# A nanobody against a nucleotidyltransferase domain

The binder covers one face of a helix and the neighbouring strands of a nucleotidyltransferase domain-containing protein from the Terrabacteria group. All complexes here are computer models, and the binding outcomes are predictions drawn from them, not measurements.

Target: MGPVLTPAIDALPDAMDRLIAAFDPIRIVMFGSHARGDARPDSDLDLLVVVPRMPDKRELAAAMLRSLRGIPANIEVIPTDPAEIARRGDMPGDVLRAALREGRTVYERSR

Starting nanobody: QVQLQESGGGLVQAGGSLRLSCAASGNISGIYLMGWYRQAPGKEREFVAAIFSSGFILYADSVKGRFTISRDNAKNTVYLQMNSLKPEDTAVYYCASNGRKYWGQGTQVTVSS

This is the structural model for those sequences.
């Protein structure tokens, strides 16, 4: 039997707790196969994490991945902010558009 | 701190129904997720269902189609309607908030054949 992984759907609350505590996001959107309902047991958990302001996307993505270290699931994280959504959120072929149209919001900050 | 109080457990025959309730109190403004876990004797606690503050709902495969989670925001209460109960649903059911951060004391559900 290979390495033991927590099913992605059981890992989602743990991932959300860590992301919310560390980055105070506006919104978290689950997209990809889990949002479509066609996930396999080894499918990635794909998360779009909307923060208020994102000065450096690469550095923020790395920080988010570090915060998820130790969760026994395959998790991919894409940070974004309202300015990027305004620029790219409706561009055909862009992963951001796909995530926003096809994804399922799992967290949204109260005002 | 958040306090969670479960109710509605009991003994029911296979094929029957039960409705569990979980009332949240204390500093509830930070709750983004409420849900249910269960633990049968000799087994690990397993996820059953969750409802997110956004309205998104998740179910474990073993209960999908039989169990329904819902919430009443005015009462800060979530419910688990359990239909078509089976002996393997026998467990202590725990309410939890924000994943595994806050727990209730549990309520026993026993399904007899």
């Amino acid at each position: 039997m290979g390495p033991v992984l927590t099913p992605a759907i059981d890992a989602l609350p743990d991932a959300m707790d860590r992301l919310i505590a560390a980055f105070d996001p506006i919104r978290i959107v689950m997209f990809g196969s889990h949002a479509r309902g066609d996930a396999r047991p080894d499918s990635d958990l794909d998360l779009l994490v909307v923060v208020p302001r994102m000065p450096d996307k690469r550095e923020l993505a790395a920080a988010m991945l570090r915060s998820l270290r130790g969760i026994p699931a395959n998790i991919e994280v894409i940070p974004t902010d309202p300015a990027e959504i305004a620029r790219r959120g409706d561009m055909p072929g862009d992963v951001l558009r796909a995530a926003l149209r096809e994804g399922r919001t799992v967290y949204e900050r109260s005002r | 701190q958040v306090q969670l109080q479960e109710s509605g457990g009991g003994l029911v025959q296979a094929g029957g129904s039960l409705r569990l309730s979980c009332a949240a109190s204390g500093n509830i403004s930070g709750i983004y997720l409420m849900g249910w876990y269960r633990q049968a004797p000799g087994k690990e606690r397993e996820f059953v269902a969750a409802i997110f503050s956004s309205g998104f709902i998740l179910y474990a495969d073993s209960v999908k189609g039989r169990f329904t989670i819902s919430r009443d925001n005015a009462k800060n209460t979530v419910y688990l309607q359990m239909n078509s109960l089976k002996p393997e649903d026998t467990a202590v059911y725990y309410c939890a908030s924000n994943g595994r951060k806050y727990w209730g004391q549990g309520t026993q559900v026993t399904v007899s054949s």

Residues are numbered sequentially along each chain, not by an antibody scheme. Each round edits the binder, starting from the best design so far, called the current lead.

## The helix face and its flanks

Round 1 makes Tyr32Ile in CDR1, the first binding loop. The tyrosine lies against target Met16, Asp17, Ile20 and Tyr107 and hydrogen-bonds to Asp17. Predicted binding under this edit is impaired, so it is dropped. The model finds no reliable placement, plausibly because isoleucine offers neither a ring nor a hydrogen-bonding side chain.

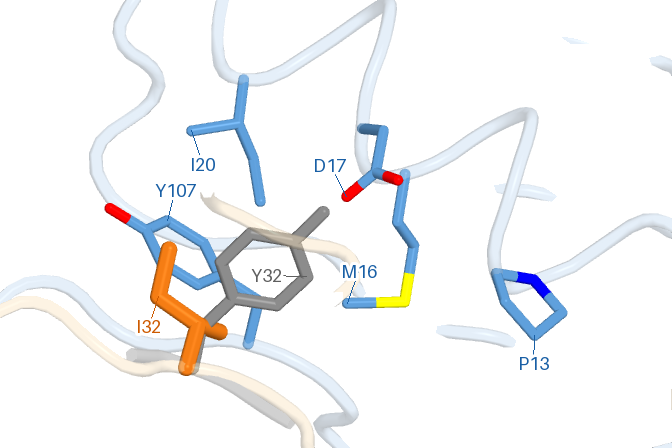
Tyr32Ile near target Met16, Asp17, Ile20 and Tyr107, with the old side chain gray, the new one orange and target residues blue. These views use one predicted model apiece and draw its polar contacts as dashes; some don't hold up in repeat predictions, and the text doesn't count them.

Round 2 makes Gly99Ser in CDR3, where glycine grazes target Pro13. With serine included, the binder is expected to underperform the current lead. Its position becomes uncertain; the loop may need glycine's small size or backbone freedom.

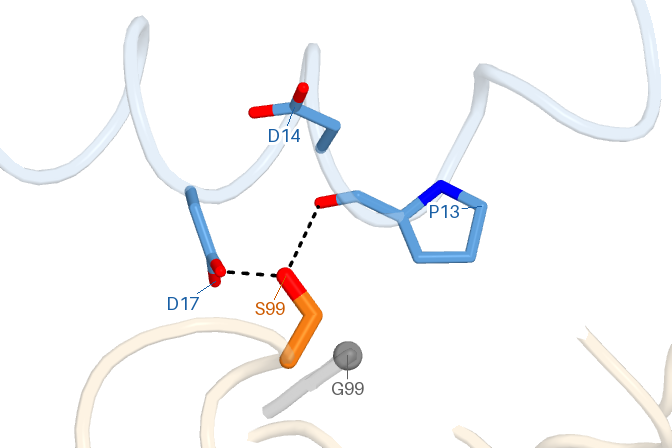
Gly99Ser near target Pro13, Asp14 and Asp17.

Round 3 combines Tyr32His, at the ring over target Asp17, with Leu58Ile in CDR2, where leucine rests on target Ile9. The modelled hold is neither firmer nor looser, and the current lead stays. The binder shifts: His32 meets target Pro13 and Met16 and keeps a hydrogen bond to Asp17, while Ile58 moves to target Pro3. Gains and losses elsewhere may cancel.

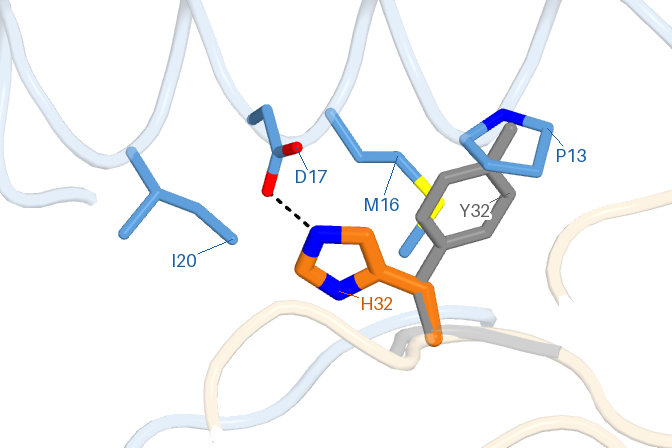
Tyr32His near target Pro13, Met16, Asp17 and Ile20, with the old binder laid onto the new pose.

Round 4 brings Leu33Met, Ser54Thr and Leu58Ile. Leu33 touches target Pro13, Ser54 hydrogen-bonds to the backbone of target Thr105, and Leu58 touches target Ile9. The predicted grip tightens, and all three edits carry forward. In a shifted pose, Met33 stays on Pro13, Thr54 keeps the bond while adding target Val106 and Tyr107, and Ile58 adds target Leu12 and Pro13. Broader packing is a likely cause, though no edit can be credited alone.

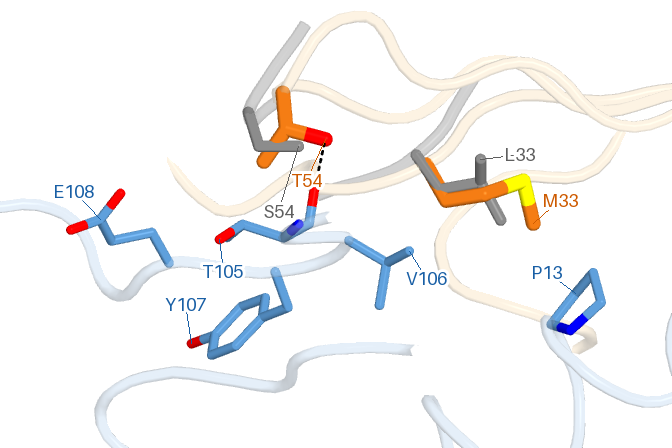
Ser54Thr and Leu33Met near target Pro13, Thr105, Val106 and Tyr107.

Round 5 pairs Tyr32His with Met34Arg. Tyr32 contacts target Met16, Asp17, Ile20 and Tyr107; Met34 has no lasting target contact. Predicted affinity goes up, and both edits are kept. His32 retains only Ile20 and Tyr107, and Arg34 gains no steady partner, so the contacts leave this gain unexplained.

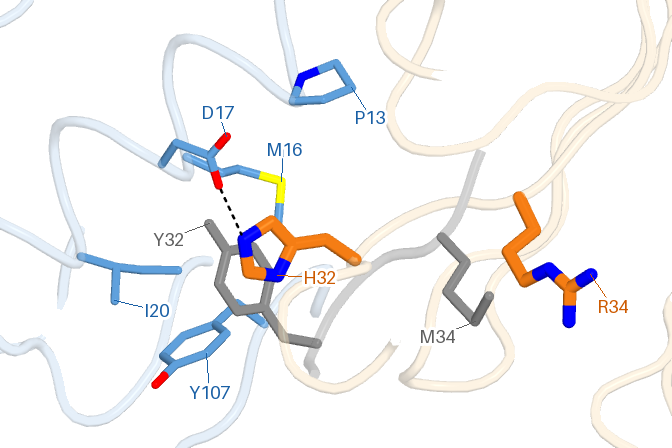
Tyr32His and Met34Arg, with target Met16, Asp17, Ile20 and Tyr107.

## Around target Pro13 and Met16

Round 6 makes Met33Phe, replacing a flexible side chain on target Pro13. The computed outcome is a large loss of binding, and methionine stays. Phenylalanine still touches Pro13, so the contacts do not explain the loss; a rigid ring may fit poorly where leucine and methionine can adapt.

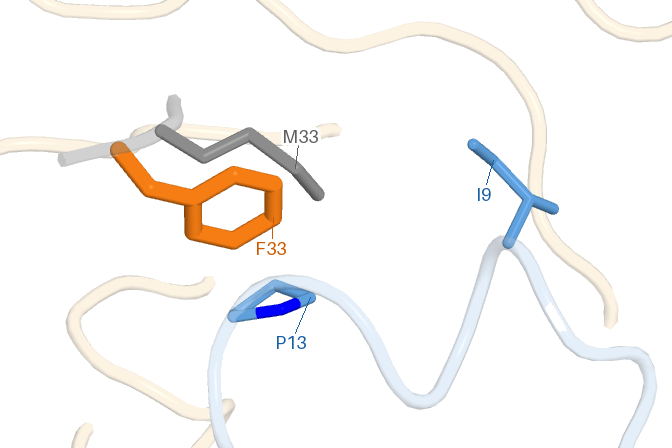
Met33Phe near target Ile9 and Pro13.

Round 7 combines Gly30Ser, Met33Phe and Phe52Arg. Gly30 has no stable contact, Met33 meets target Pro13, and Phe52 covers target Leu12, Met16 and Val106. Predicted binding is severely impaired, and the set is discarded. No dependable pose emerges. Phe33 is already costly alone, and arginine probably adds an unwelcome charge to a nonpolar patch.

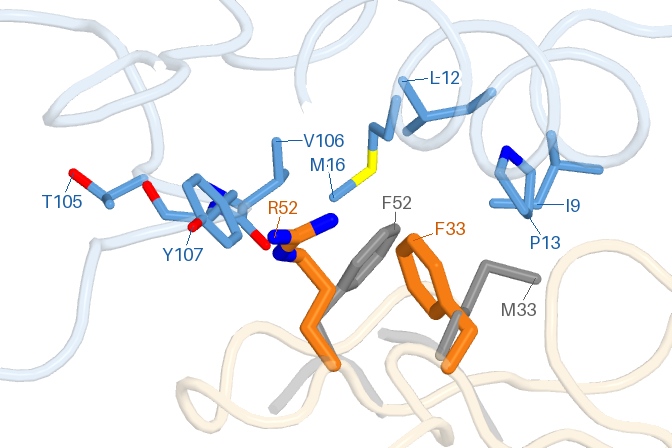
Phe52Arg and Met33Phe near target Leu12, Pro13, Met16 and Val106, with the variant laid onto the earlier design's pose.

Round 8 makes Phe52Tyr on that same patch of target Leu12, Met16 and Val106. With this edit, the binder is predicted to outbind the current lead, which it replaces. Tyr52 trades Val106 for Pro13, while binder His32, Phe47 and Phe56 gain contacts. Tyrosine preserves the ring's nonpolar face and may seat the neighbouring side chains better.

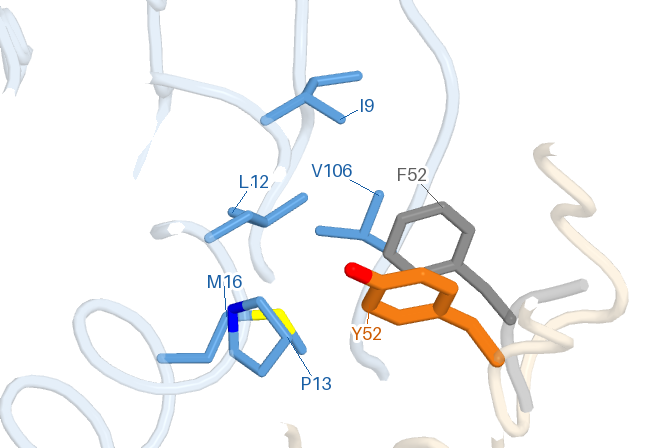
Phe52Tyr near target Leu12, Pro13, Met16 and Val106.

## CDR2 and CDR3 along the helix

Round 9 pairs Tyr59Ile with Lys101Tyr. Tyr59 only brushes target Leu5, whereas Lys101 forms a salt bridge with target Asp17. The predicted hold is far looser, and neither edit is kept. The binder has no convincing placement. Losing the charge pair is the likelier cause, although the edits are not separated.

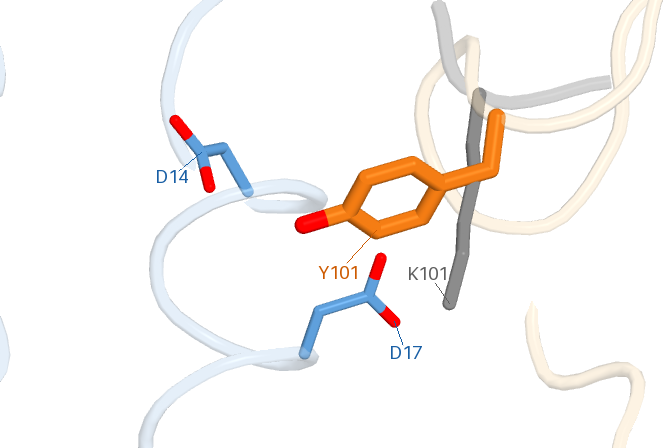
Lys101Tyr near target Asp14 and Asp17, with the variant laid onto the earlier design's pose.

Round 10 makes Ile58Gln and Lys101Arg. Ile58 lies against target Pro3, Leu5 and Ile9, and Lys101 pairs with target Asp17. The modelled grip tightens, and both edits join the current lead. As the binder shifts, Gln58 hydrogen-bonds to the backbone of Ile9, and Arg101 packs against Asp17 while keeping the salt bridge. Either interaction could help anchor the helix.

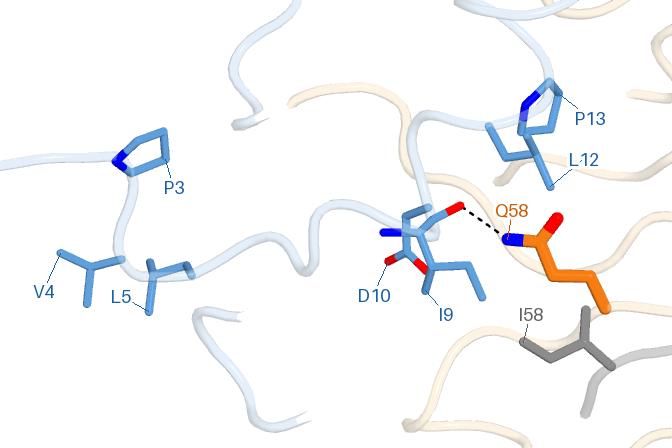
Ile58Gln near target Pro3, Leu5 and Ile9.

Round 11 combines Met33Tyr, Tyr52Arg and Gly99Gln. Met33 touches target Pro13, Tyr52 covers target Leu12 and Met16, and Gly99 skims target Pro13, Asp14 and Asp17. Predicted affinity goes down sharply, so the current lead stands. The model cannot settle on a pose. Each edit echoes an earlier setback: a ring at 33, a charge at 52 and a side chain at 99.

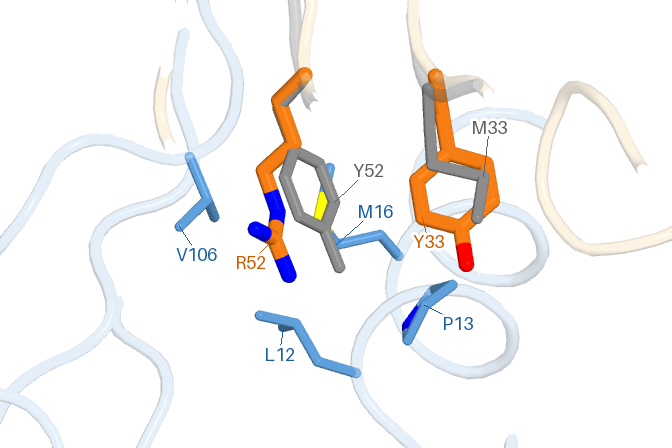
Tyr52Arg and Met33Tyr near target Leu12, Pro13 and Met16, with the variant laid onto the earlier design's pose.

## The strands and the helix margins

Round 12 pairs Phe56Tyr with Asn98His. Phe56 sits on target Met30, Arg104 and Val106; Asn98 scarcely reaches target Asp17. The predicted outcome is a large loss of binding, and both are dropped. The new residues keep the same partners, though binder Arg101 stops packing against Asp17. So small a change hardly explains the loss.

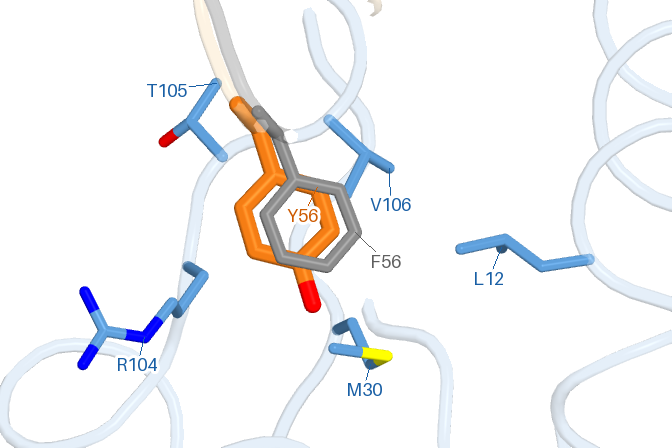
Phe56Tyr near target Met30, Arg104 and Val106.

Round 13 makes Gln58Lys and Asn98Tyr. Gln58 bonds to the backbone of target Ile9, and Asn98 grazes target Asp17. Modelled binding is impaired, and the pair is set aside. Tyr98 spreads across target Pro13, Asp14 and Asp17, but Lys58 merely rests on Ile9, and binder His32, Phe47 and Arg100 lose contacts. The gains, including a new salt bridge, apparently fail to compensate.

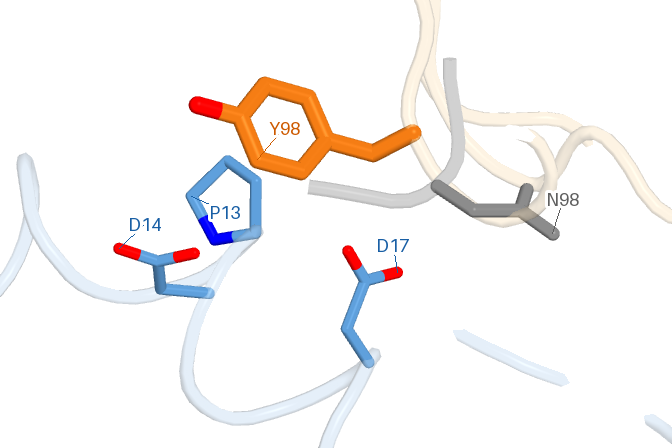
Asn98Tyr near target Pro13, Asp14 and Asp17.

Round 14 combines Ala50Gly and Thr54Asn in CDR2. Ala50 lightly touches target Pro13; Thr54 bonds to target Thr105 and packs along Thr105, Val106 and Tyr107. With these edits, the binder is expected to fall far behind the current lead. Asn54 keeps the hydrogen bond without the packing, Gly50 has no steady contact, and binder Phe56 leaves target Met30. The bond alone seems insufficient.

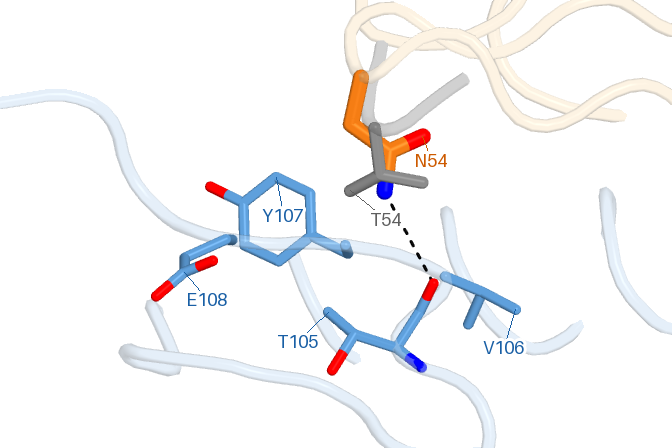
Thr54Asn near target Thr105, Val106 and Tyr107.

Round 15 brings His32Tyr, Thr54Val and Gln58Leu. The old residues hydrogen-bond to target Asp17, Thr105 and Ile9, respectively. The computed hold is much looser, and none is retained. Tyr32 still bonds to Asp17, but Val54 and Leu58 offer only packing. Valine resembles threonine without its hydroxyl, so packing alone may also be insufficient at 54, though the other edits cloud this inference.

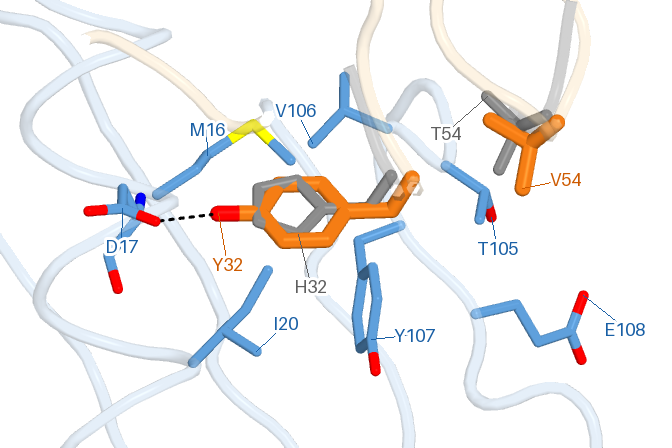
His32Tyr and Thr54Val near target Asp17, Ile20, Val106, Tyr107 and Glu108.

Round 16 combines Thr54Tyr, Phe56Gln and Asn98Tyr. Thr54 and Phe56 together cover target Met30 and Arg104 through Tyr107, while Asn98 brushes target Asp17. The predicted grip loosens greatly, leaving the current lead in place. No credible pose forms, perhaps because tyrosine crowds the strand while glutamine removes a nonpolar ring.

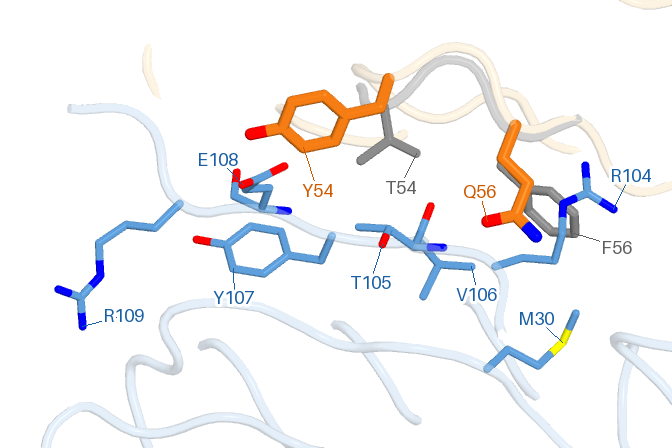
Thr54Tyr and Phe56Gln near target Met30 and Arg104 through Tyr107, with the variant laid onto the earlier design's pose.

Round 17 pairs His32Lys with Phe56Leu. His32 contacts target Met16, Asp17, Ile20 and Tyr107, and Phe56 covers target Met30, Arg104 and Val106. Predicted affinity goes down steeply, and both edits are rejected. The binder's placement is again uncertain, possibly because two flat packing surfaces disappear together.

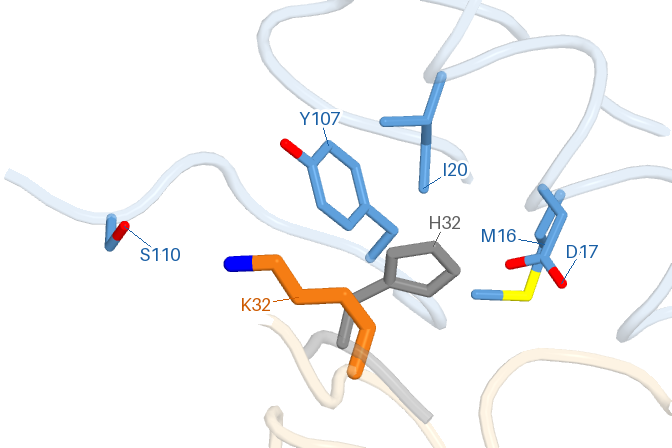
His32Lys near target Met16, Asp17, Ile20 and Tyr107.

## The whole interface

The best design comes from round 10 and carries Tyr32His, Leu33Met, Met34Arg, Phe52Tyr, Ser54Thr, Leu58Gln and Lys101Arg. It is predicted to bind far better than the starting nanobody, and its interface is modelled with confidence.

Final nanobody: QVQLQESGGGLVQAGGSLRLSCAASGNISGIHMRGWYRQAPGKEREFVAAIYSTGFIQYADSVKGRFTISRDNAKNTVYLQMNSLKPEDTAVYYCASNGRRYWGQGTQVTVSS

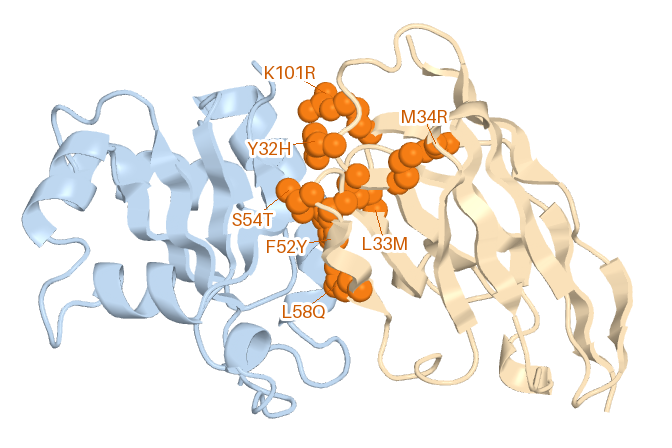
The final complex, with the target pale blue, the binder pale orange and side chains that differ from the start as orange spheres.

## What this target wants

Along the helix, the predictions favor a hydrogen-bonding ring at binder position 32 and a positive charge at 101, both facing target Asp17. They favor a flexible nonpolar side chain at 33 on target Pro13, tyrosine at 52 over target Leu12 and Met16, and glutamine at 58 reaching the backbone of target Ile9. Binder Phe47 and Arg100 add packing but are never varied.

On the strands, they favor a small residue at 54 that both hydrogen-bonds and packs, as threonine does, and phenylalanine at 56 over target Met30, Arg104 and Val106.

Single edits argue against isoleucine at 32, phenylalanine at 33 and serine in place of Gly99. Combined edits caution, less firmly, against arginine at 52, rings at 98, replacing Thr54 or Phe56, and removing the charge at 101.